Nanobody replacements against a bacterial pyridoxamine 5'-phosphate oxidase N-terminal domain-containing protein

Target sequence: MSDTQRDAFLDEVRVAVLVIERADKGPLCAPVWYRYADGAFQISMENDSAKAVLLRRAGRASLCVQDESIPYRYVTAEGPIEVEVIGGEVRHELVREMASRYLGDELGRQYADGYPPELEGGALVTLRPRRWRTEMY

Starting nanobody: QVQLVESGGGLVQAGDSLRLSCAASGRTSSIVLMGWFRQAPGKERERVASITVRNGNTDYADSVKGRFTISRDNAKRTLYLQMNTLKPEDTAVYYCAAIADFPDMYWGQGTQVTVSS

This is the structural model for those sequences.
């Protein structure tokens, strides 16, 4: 893919698989919602989650986004990771935006009500790609 | 994984009441939102009612407001839909759904509700 084709693919509503190394096991693979903006992947999660703990420890991750329909397409990215604790209001707005994108406005609003602004404990994960692999079959 | 099994469907007359149940099993601690959907022949699947797991906040489609009540028994991990004042237009396959915080959506196999005039 060209950079333009890659970015257009990432703007489509797709679930990514986040891949996080572990010291003495195979890596953790987790499906995630993401936002791709300004050359980085952004992912919301609980700050005390197993994913967040592993990401802080590793300081890097890989991510795969694919289309399982013919013709098959995929994008992989790998690079450094930052895990930032965010306030409940910031997390609520982020979840509202992502849930609306993935579930539509009606279900997305109801999903985001499960993360009210007064609820703390959210984290923002930022993956900045240093290496890409993209294919169109 | 989350498994959802609906029960309580059947054939009833207009004006009758019916209560649907949905038993959730497996990795249920990750569920954020549960709901009931329905699909009539030749129509797209539509949301009927939903409930947030953390807050118990409910939402209803306009067509069922005041007649249907969604509720959840946390101890039994069971979702309910109380359907009162049933109309022939309520005839559909009713599906239980759950949305988890790992962006997974799970569906039951559905239960038929038929309302005769």
């Amino acid at each position: 893919m060209s950079d333009t084709q890659r970015d257009a693919f990432l703007d489509e509503v797709r679930v990514a698989v986040l891949v996080i190394e572990r010291a003495d096991k195979g890596p953790l693979c987790a499906p995630v919602w993401y936002r791709y903006a300004d050359g980085a992947f952004q992912i919301s999660m609980e700050n005390d989650s197993a994913k967040a703990v592993l990401l802080r420890r590793a300081g890097r991750a890989s991510l795969c986004v694919q289309d399982e329909s013919i013709p098959y397409r995929y994008v992989t990215a790998e690079g450094p990771i930052e895990v930032e604790v965010i306030g409940g209001e910031v997390r609520h707005e982020l979840v509202r935006e992502m849930a609306s994108r993935y579930l539509g406005d009606e279900l997305g609003r109801q999903y985001a009500d499960g993360y009210p602004p007064e609820l703390e404990g959210g984290a923002l994960v930022t993956l900045r790609p240093r290496r890409w692999r993209t294919e169109m079959y | 994984q989350v498994q959802l099994v609906e029960s309580g469907g059947g054939l009833v007359q207009a004006g009758d009441s019916l209560r649907l149940s949905c038993a959730a099993s497996g990795r249920t601690s990750s569920i954020v939102l549960m709901g009931w959907f329905r699909q009539a022949p030749g129509k797209e699947r539509e949301r009927v009612a939903s409930i947030t797991v953390r807050n118990g906040n409910t939402d209803y489609a306009d067509s069922v407001k005041g007649r249907f009540t969604i509720s959840r028994d946390n101890a039994k991990r069971t979702l309910y839909l109380q359907m009162n004042t049933l109309k022939p237009e309520d005839t559909a396959v009713y599906y239980c759904a759950a949305i988890a915080d790992f962006p997974d959506m799970y569906w039951g196999q559905g239960t038929q509700v038929t309302v005769s005039s």

The site on the target spans helical residues (Leu103, Glu106, Leu107, Gln110, Tyr111, Asp113, Gly114), strand residues (Pro31, Val32, Glu46) and loop residues (Val15, Trp33, Tyr115, Pro116, Leu119). Numbering is sequential along each chain, not by an antibody scheme. All structures and outcomes here are computed, and none is measured. Each mutant is compared with the baseline, the best design so far, initially the starting nanobody.

Due to N57D and P103L, the predicted interaction is undermined. In the baseline, binder Asn57 in CDR2 grazes target Asp113, and Pro103 in CDR3 rests on target Pro31, Val32 and Trp33. The mutant has no reliable pose. An acid near Asp113 and the loss of proline's rigidity are both plausible costs.

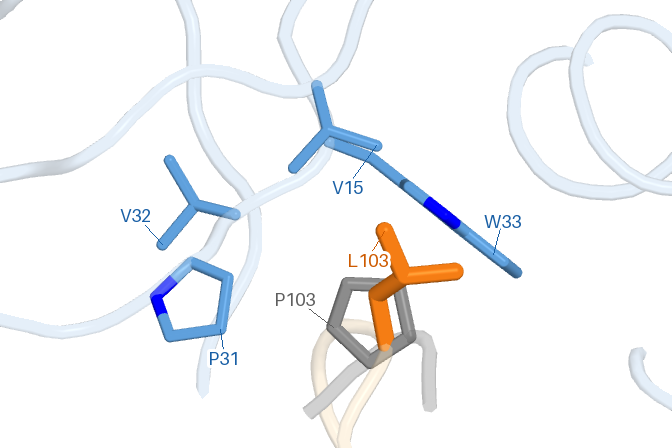
P103L beside target Val15, Pro31, Val32 and Trp33, with the old side chain gray, the new one orange and the target's residues blue. Throughout, dashed lines are the polar contacts of just the one model drawn; a bond that most other predictions lack is treated as absent in the text.

Consider L33Y and R54Q. Relative to the baseline, predicted affinity is sharply lowered. Binder Leu33 in CDR1 lies against target Gln110, while Arg54 in CDR2 hydrogen-bonds to the target's Gly114 backbone and touches Leu119. The mutant cannot be placed confidently; tyrosine may crowd the helix, and glutamine may lack arginine's reach.

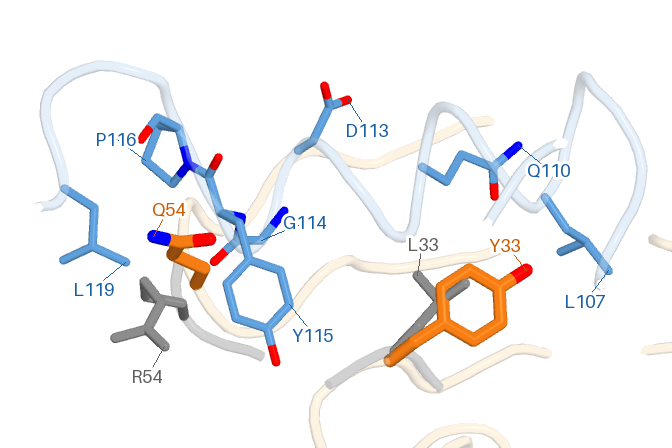
R54Q and L33Y, laid onto the earlier design's pose, near target Gln110, Gly114 and Leu119.

The binder bearing I99L and P103V is predicted to underperform the baseline. Binder Ile99 in CDR3 normally meets target Leu103 and Tyr111. Both new residues are hydrophobic, yet the pose becomes uncertain, suggesting that shape matters as well as oiliness.

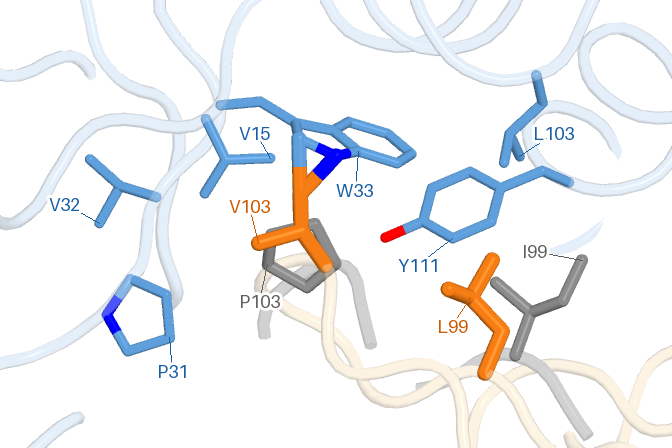
P103V and I99L with target Pro31, Val32, Trp33, Leu103 and Tyr111.

Modeling suggests that, upon A100Q and D101Y in CDR3, the binder loses affinity. Gln100, like the alanine, only brushes target Tyr111. Tyr101 does more than the aspartate, hydrogen-bonding to target Ser44 and leaning on Met45, Glu46 and Tyr115. Binder Asp59 lets go of target Gln110, but Ser50 and Asn57 gain backbone hydrogen bonds to it, so the contacts do not clearly explain the decline.

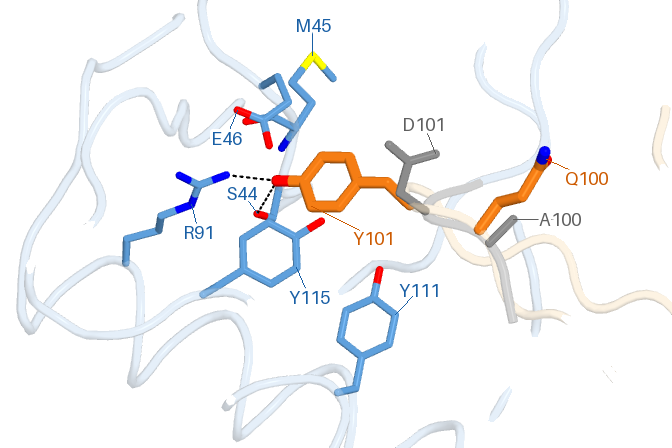
D101Y and A100Q with target Ser44, Met45, Glu46, Tyr111 and Tyr115.

With T52H and N55H in CDR2, the binder is expected to bind much less tightly. Binder Thr52 skims target Gln110, Asp113 and Gly114, and Asn55 hydrogen-bonds to the Asp113 backbone. No dependable pose emerges, perhaps because the rings do not fit so close to the helix.

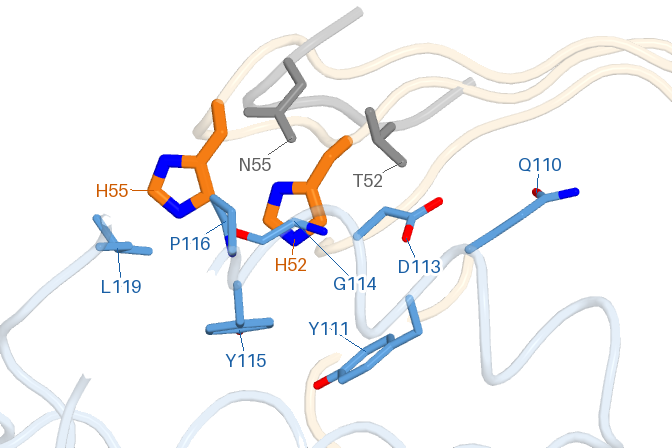
T52H and N55H near target Gln110, Asp113 and Gly114.

Due to L33M and T52Y, the modeled interaction is severely undermined. Both binder positions face target Gln110 in the baseline, and the mutant's placement is unresolved. A ring at 52 again seems too bulky, although the flexible methionine may share the blame.

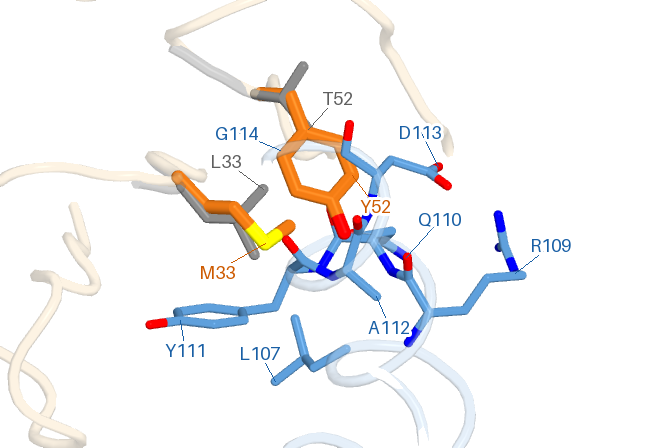
T52Y and L33M, laid onto the earlier design's pose, near target Gln110, Asp113 and Gly114.

Consider T52V and I99Y. Predicted affinity is raised. Binder Val52, similar in size to threonine but nonpolar, settles against target Gln110 and Asp113. Tyr99 keeps the contacts with target Leu103 and Tyr111, where its broad ring may fit better. Binder Asn55 loses its hydrogen bond, while Asp59 escapes the like charge of target Glu106. Neither replacement can be credited alone, and both enter the baseline.

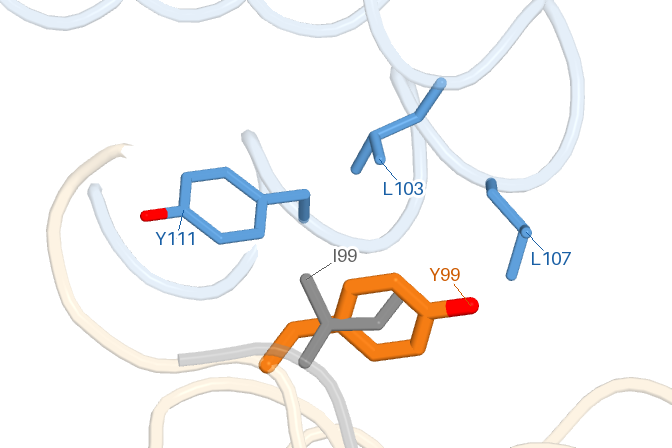
I99Y with target Leu103, Leu107 and Tyr111.

The binder bearing Y99L and P103V falls short of the baseline in the prediction. Binder Leu99 still meets target Leu103 and Tyr111, but Val103 misses target Val32, which proline covers. The backbone hydrogen bond from binder Ala100 to target Tyr111 also disappears, hinting that CDR3 sits differently.

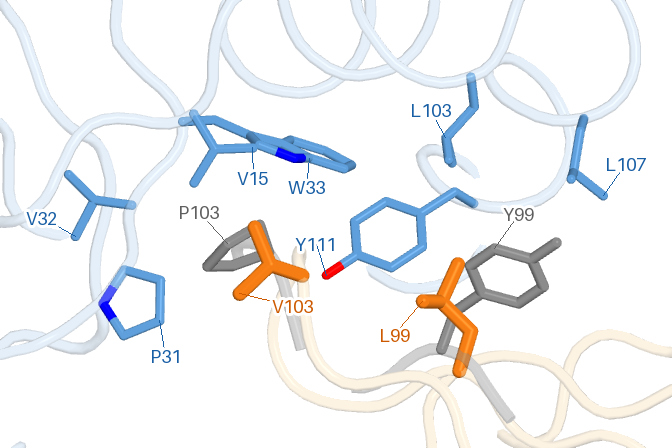
P103V and Y99L with target Val15, Pro31, Val32, Trp33, Leu103 and Tyr111.

Modeling suggests that L33W and D59Y cost the binder affinity. Binder Trp33 hydrogen-bonds to target Gln110 and reaches Leu107, but gives up leucine's contact with Tyr111. In CDR2, Tyr59 stays on target Gln110 and, along with Asn55 and Asn57, gains a hydrogen bond to target Asp113. The added bonds may count for little because they replace bonds to water.

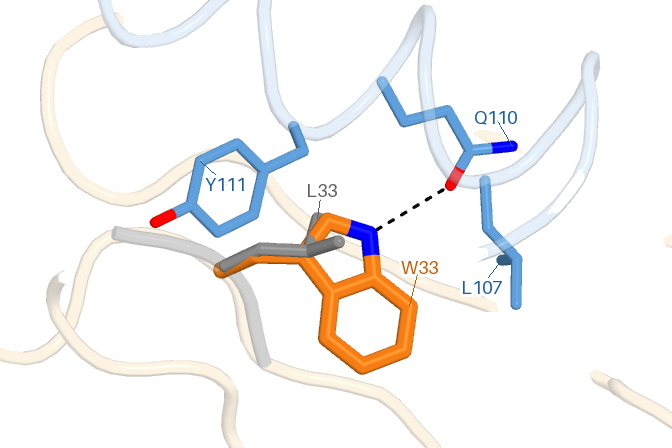
L33W with target Leu107, Gln110 and Tyr111.

With V32I and D101R, the binder is expected to bind more tightly. Binder Ile32 in CDR1 sits on target Tyr111 and Tyr115, as valine does. Asp101 has a like charge close to target Glu46, whereas Arg101 forms a salt bridge with it and keeps the hydrogen bond to Tyr115. The charge reversal is a likely contributor, though it is not tested alone. Binder Arg47 loses its salt bridge to target Glu106, and Arg54 leaves target Gly114 and Leu119. This mutant becomes the baseline.

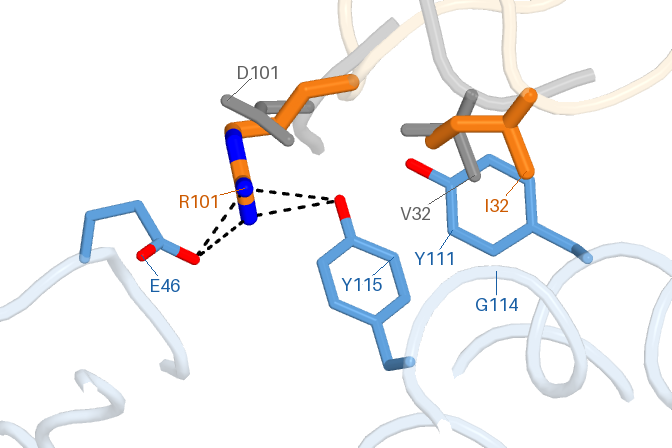
D101R and V32I with target Glu46, Tyr111 and Tyr115.

Due to V52I and D104N, the predicted interaction is greatly weakened. Binder Ile52 touches target Gln110 and Asp113 just as valine does. In CDR3, Asp104 has no stable partner, and Asn104 merely grazes target Pro31. Binder Arg101 loses its hold on target Tyr115. The extra carbon at 52 may shift the binder, but the contacts leave the size of the drop unexplained.

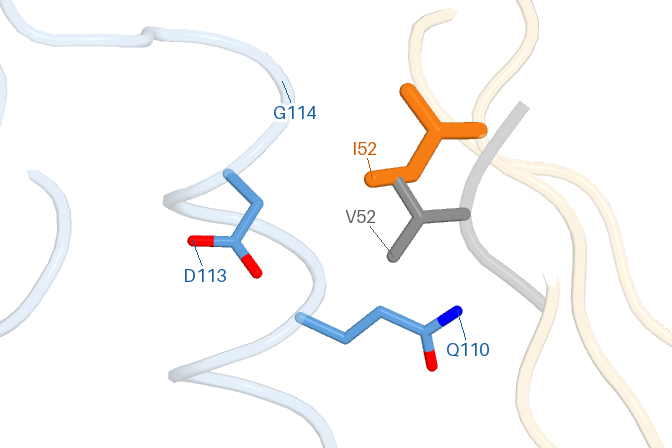
V52I with target Gln110, Asp113 and Gly114.

Consider S50I and P103A. Predicted affinity is steeply lowered, and the model finds no convincing pose. Binder Ser50 in CDR2 hydrogen-bonds to target Gln110, which isoleucine's side chain cannot do. Alanine also removes the proline ring that lies on target Pro31.

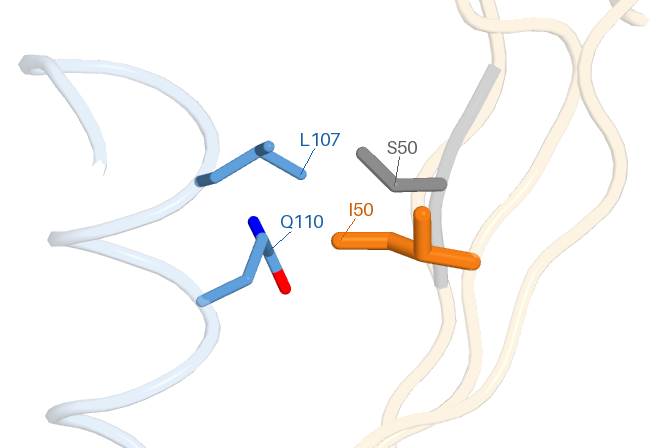
S50I with target Leu107 and Gln110.

The binder bearing R54Y and F102Y is predicted to underperform the baseline badly. Binder Tyr54 keeps arginine's contact with target Pro116 and adds Leu119. In CDR3, Tyr102 retains phenylalanine's contacts with target Val15, Pro31 and Trp33 but loses Val32, possibly because the hydroxyl needs more room. Hydrogen bonds from the binder's Ser50 backbone to target Gln110 and from Arg101 to target Tyr115 also go.

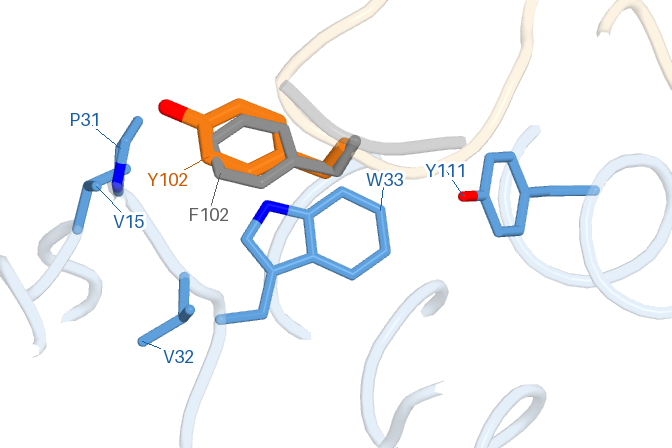
F102Y with target Val15, Pro31, Val32, Trp33 and Tyr111.

Modeling suggests that, upon R54F and P103V, the binder loses affinity. Binder Phe54 stays on target Pro116, and Val103 spreads beyond Pro31 to target Val15, Val32 and Trp33. Meanwhile, binder Phe102 leaves target Val15 and Arg101 leaves target Tyr115. The wider contact at 103 may come at its neighbors' expense.

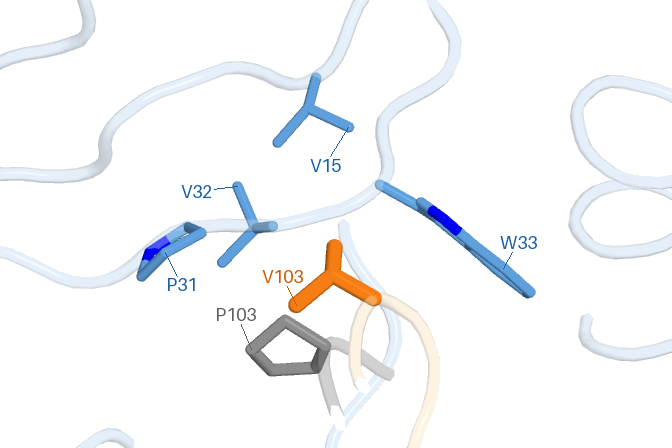
P103V with target Val15, Pro31, Val32 and Trp33.

With F102S and D104N, the binder is expected to bind far more tightly. Binder Ser102 keeps the backbone hydrogen bond to target Tyr111 and the contact with Trp33, but vacates Val15, Pro31 and Val32, which binder Pro103 now covers. Arg54 regains target Gly114 and Leu119, although Arg101 slips off target Tyr115. Asn104, like the aspartate, has no lasting contact. Since D104N also appears in a much poorer mutant, the likelier explanation is that removing the ring lets CDR3 settle, though this is an inference. Both replacements join the baseline.

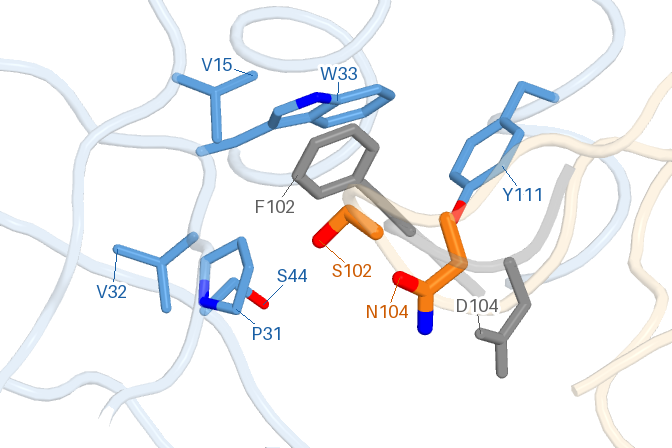
F102S and D104N with target Val15, Pro31, Val32, Trp33 and Tyr111.

Due to T58H and P103V, the modeled interaction is strongly undermined. Binder position 58 in CDR2 hardly meets target Gln110 with either side chain. Val103 loses proline's contact with target Val15, binder Ser102 leaves target Trp33, and Arg54 drops its bond to target Gly114. Proline may be holding the loop in a useful shape.

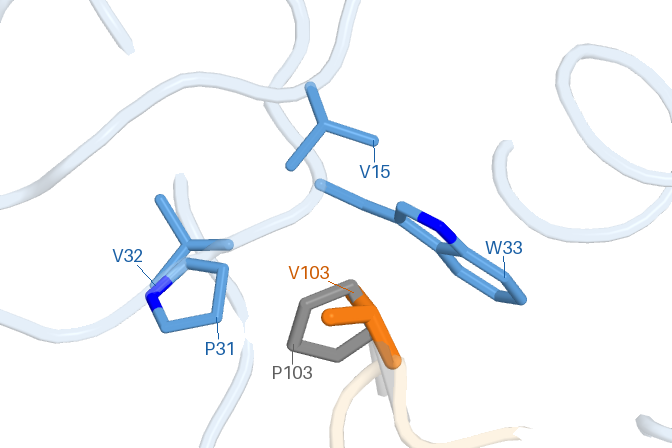
P103V with target Val15, Pro31, Val32 and Trp33.

Consider S50Y and A100V. Predicted affinity is greatly lowered, with no trustworthy pose. Binder Ser50 hydrogen-bonds to target Gln110, and the Ala100 backbone to target Tyr111. Larger side chains at either position may hold these partners apart.

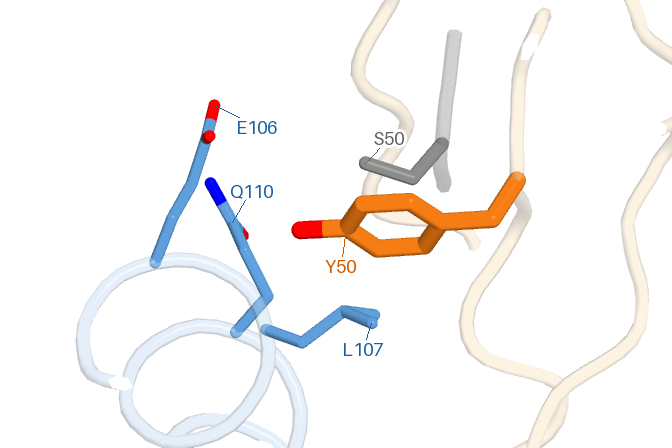
S50Y with target Glu106, Leu107 and Gln110.

The binder bearing Y99L and R101L is predicted to fall far below the baseline. Binder Leu99 retains target Leu103 and Tyr111, and Leu101 rests on Tyr115, which arginine now only brushes. However, binder Ala100 again loses its bond to target Tyr111, and Ser102 leaves target Trp33. Tyrosine at 99 may support the loop, and leucine at 101 offers no charge to complement target Glu46.

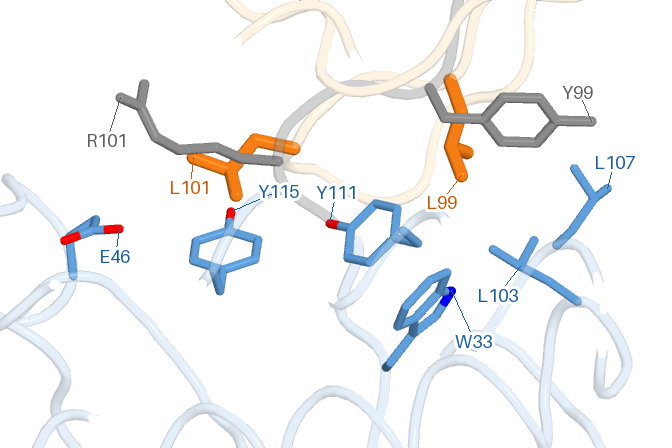
Y99L and R101L with target Trp33, Glu46, Leu103, Tyr111 and Tyr115.

The best design overall carries V32I, T52V, I99Y, D101R, F102S and D104N. It is predicted to bind far better than the starting nanobody, with a confidently modeled interface.

Final nanobody: QVQLVESGGGLVQAGDSLRLSCAASGRTSSIILMGWFRQAPGKERERVASIVVRNGNTDYADSVKGRFTISRDNAKRTLYLQMNTLKPEDTAVYYCAAYARSPNMYWGQGTQVTVSS

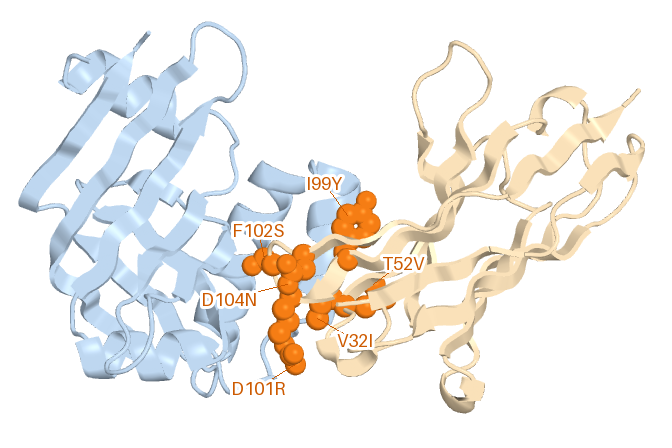
The whole final complex, with the target pale blue, the binder pale orange and the side chains that differ from the start as orange spheres.

The predictions favor a binder that gathers around target Gln110 and Tyr111. Binder Ile32, Leu33 and Tyr99 supply hydrophobic surface against Tyr111, with backbone hydrogen bonds from small residues at 100 and 102. Target Gln110 suits a small hydrogen-bonding serine at 50 and a compact valine at 52, while framework Phe37 and Arg47 cover target Leu107. Arginine is favored at 54, reaching target Gly114, Pro116 and Leu119, and at 101, near Glu46, although its salt bridge does not persist in the final model. Proline at 103 suits the target's Val15, Pro31, Val32 and Trp33 patch.

The predictions disfavor larger residues at binder positions 33, 50, 52 and 100, rings at 54 and 102, leucine at 99, an acid at 101 and replacing Pro103. Because every replacement comes paired with another, these preferences are inferred from patterns across mutants. Extra contacts alone are a poor guide to the predicted outcome.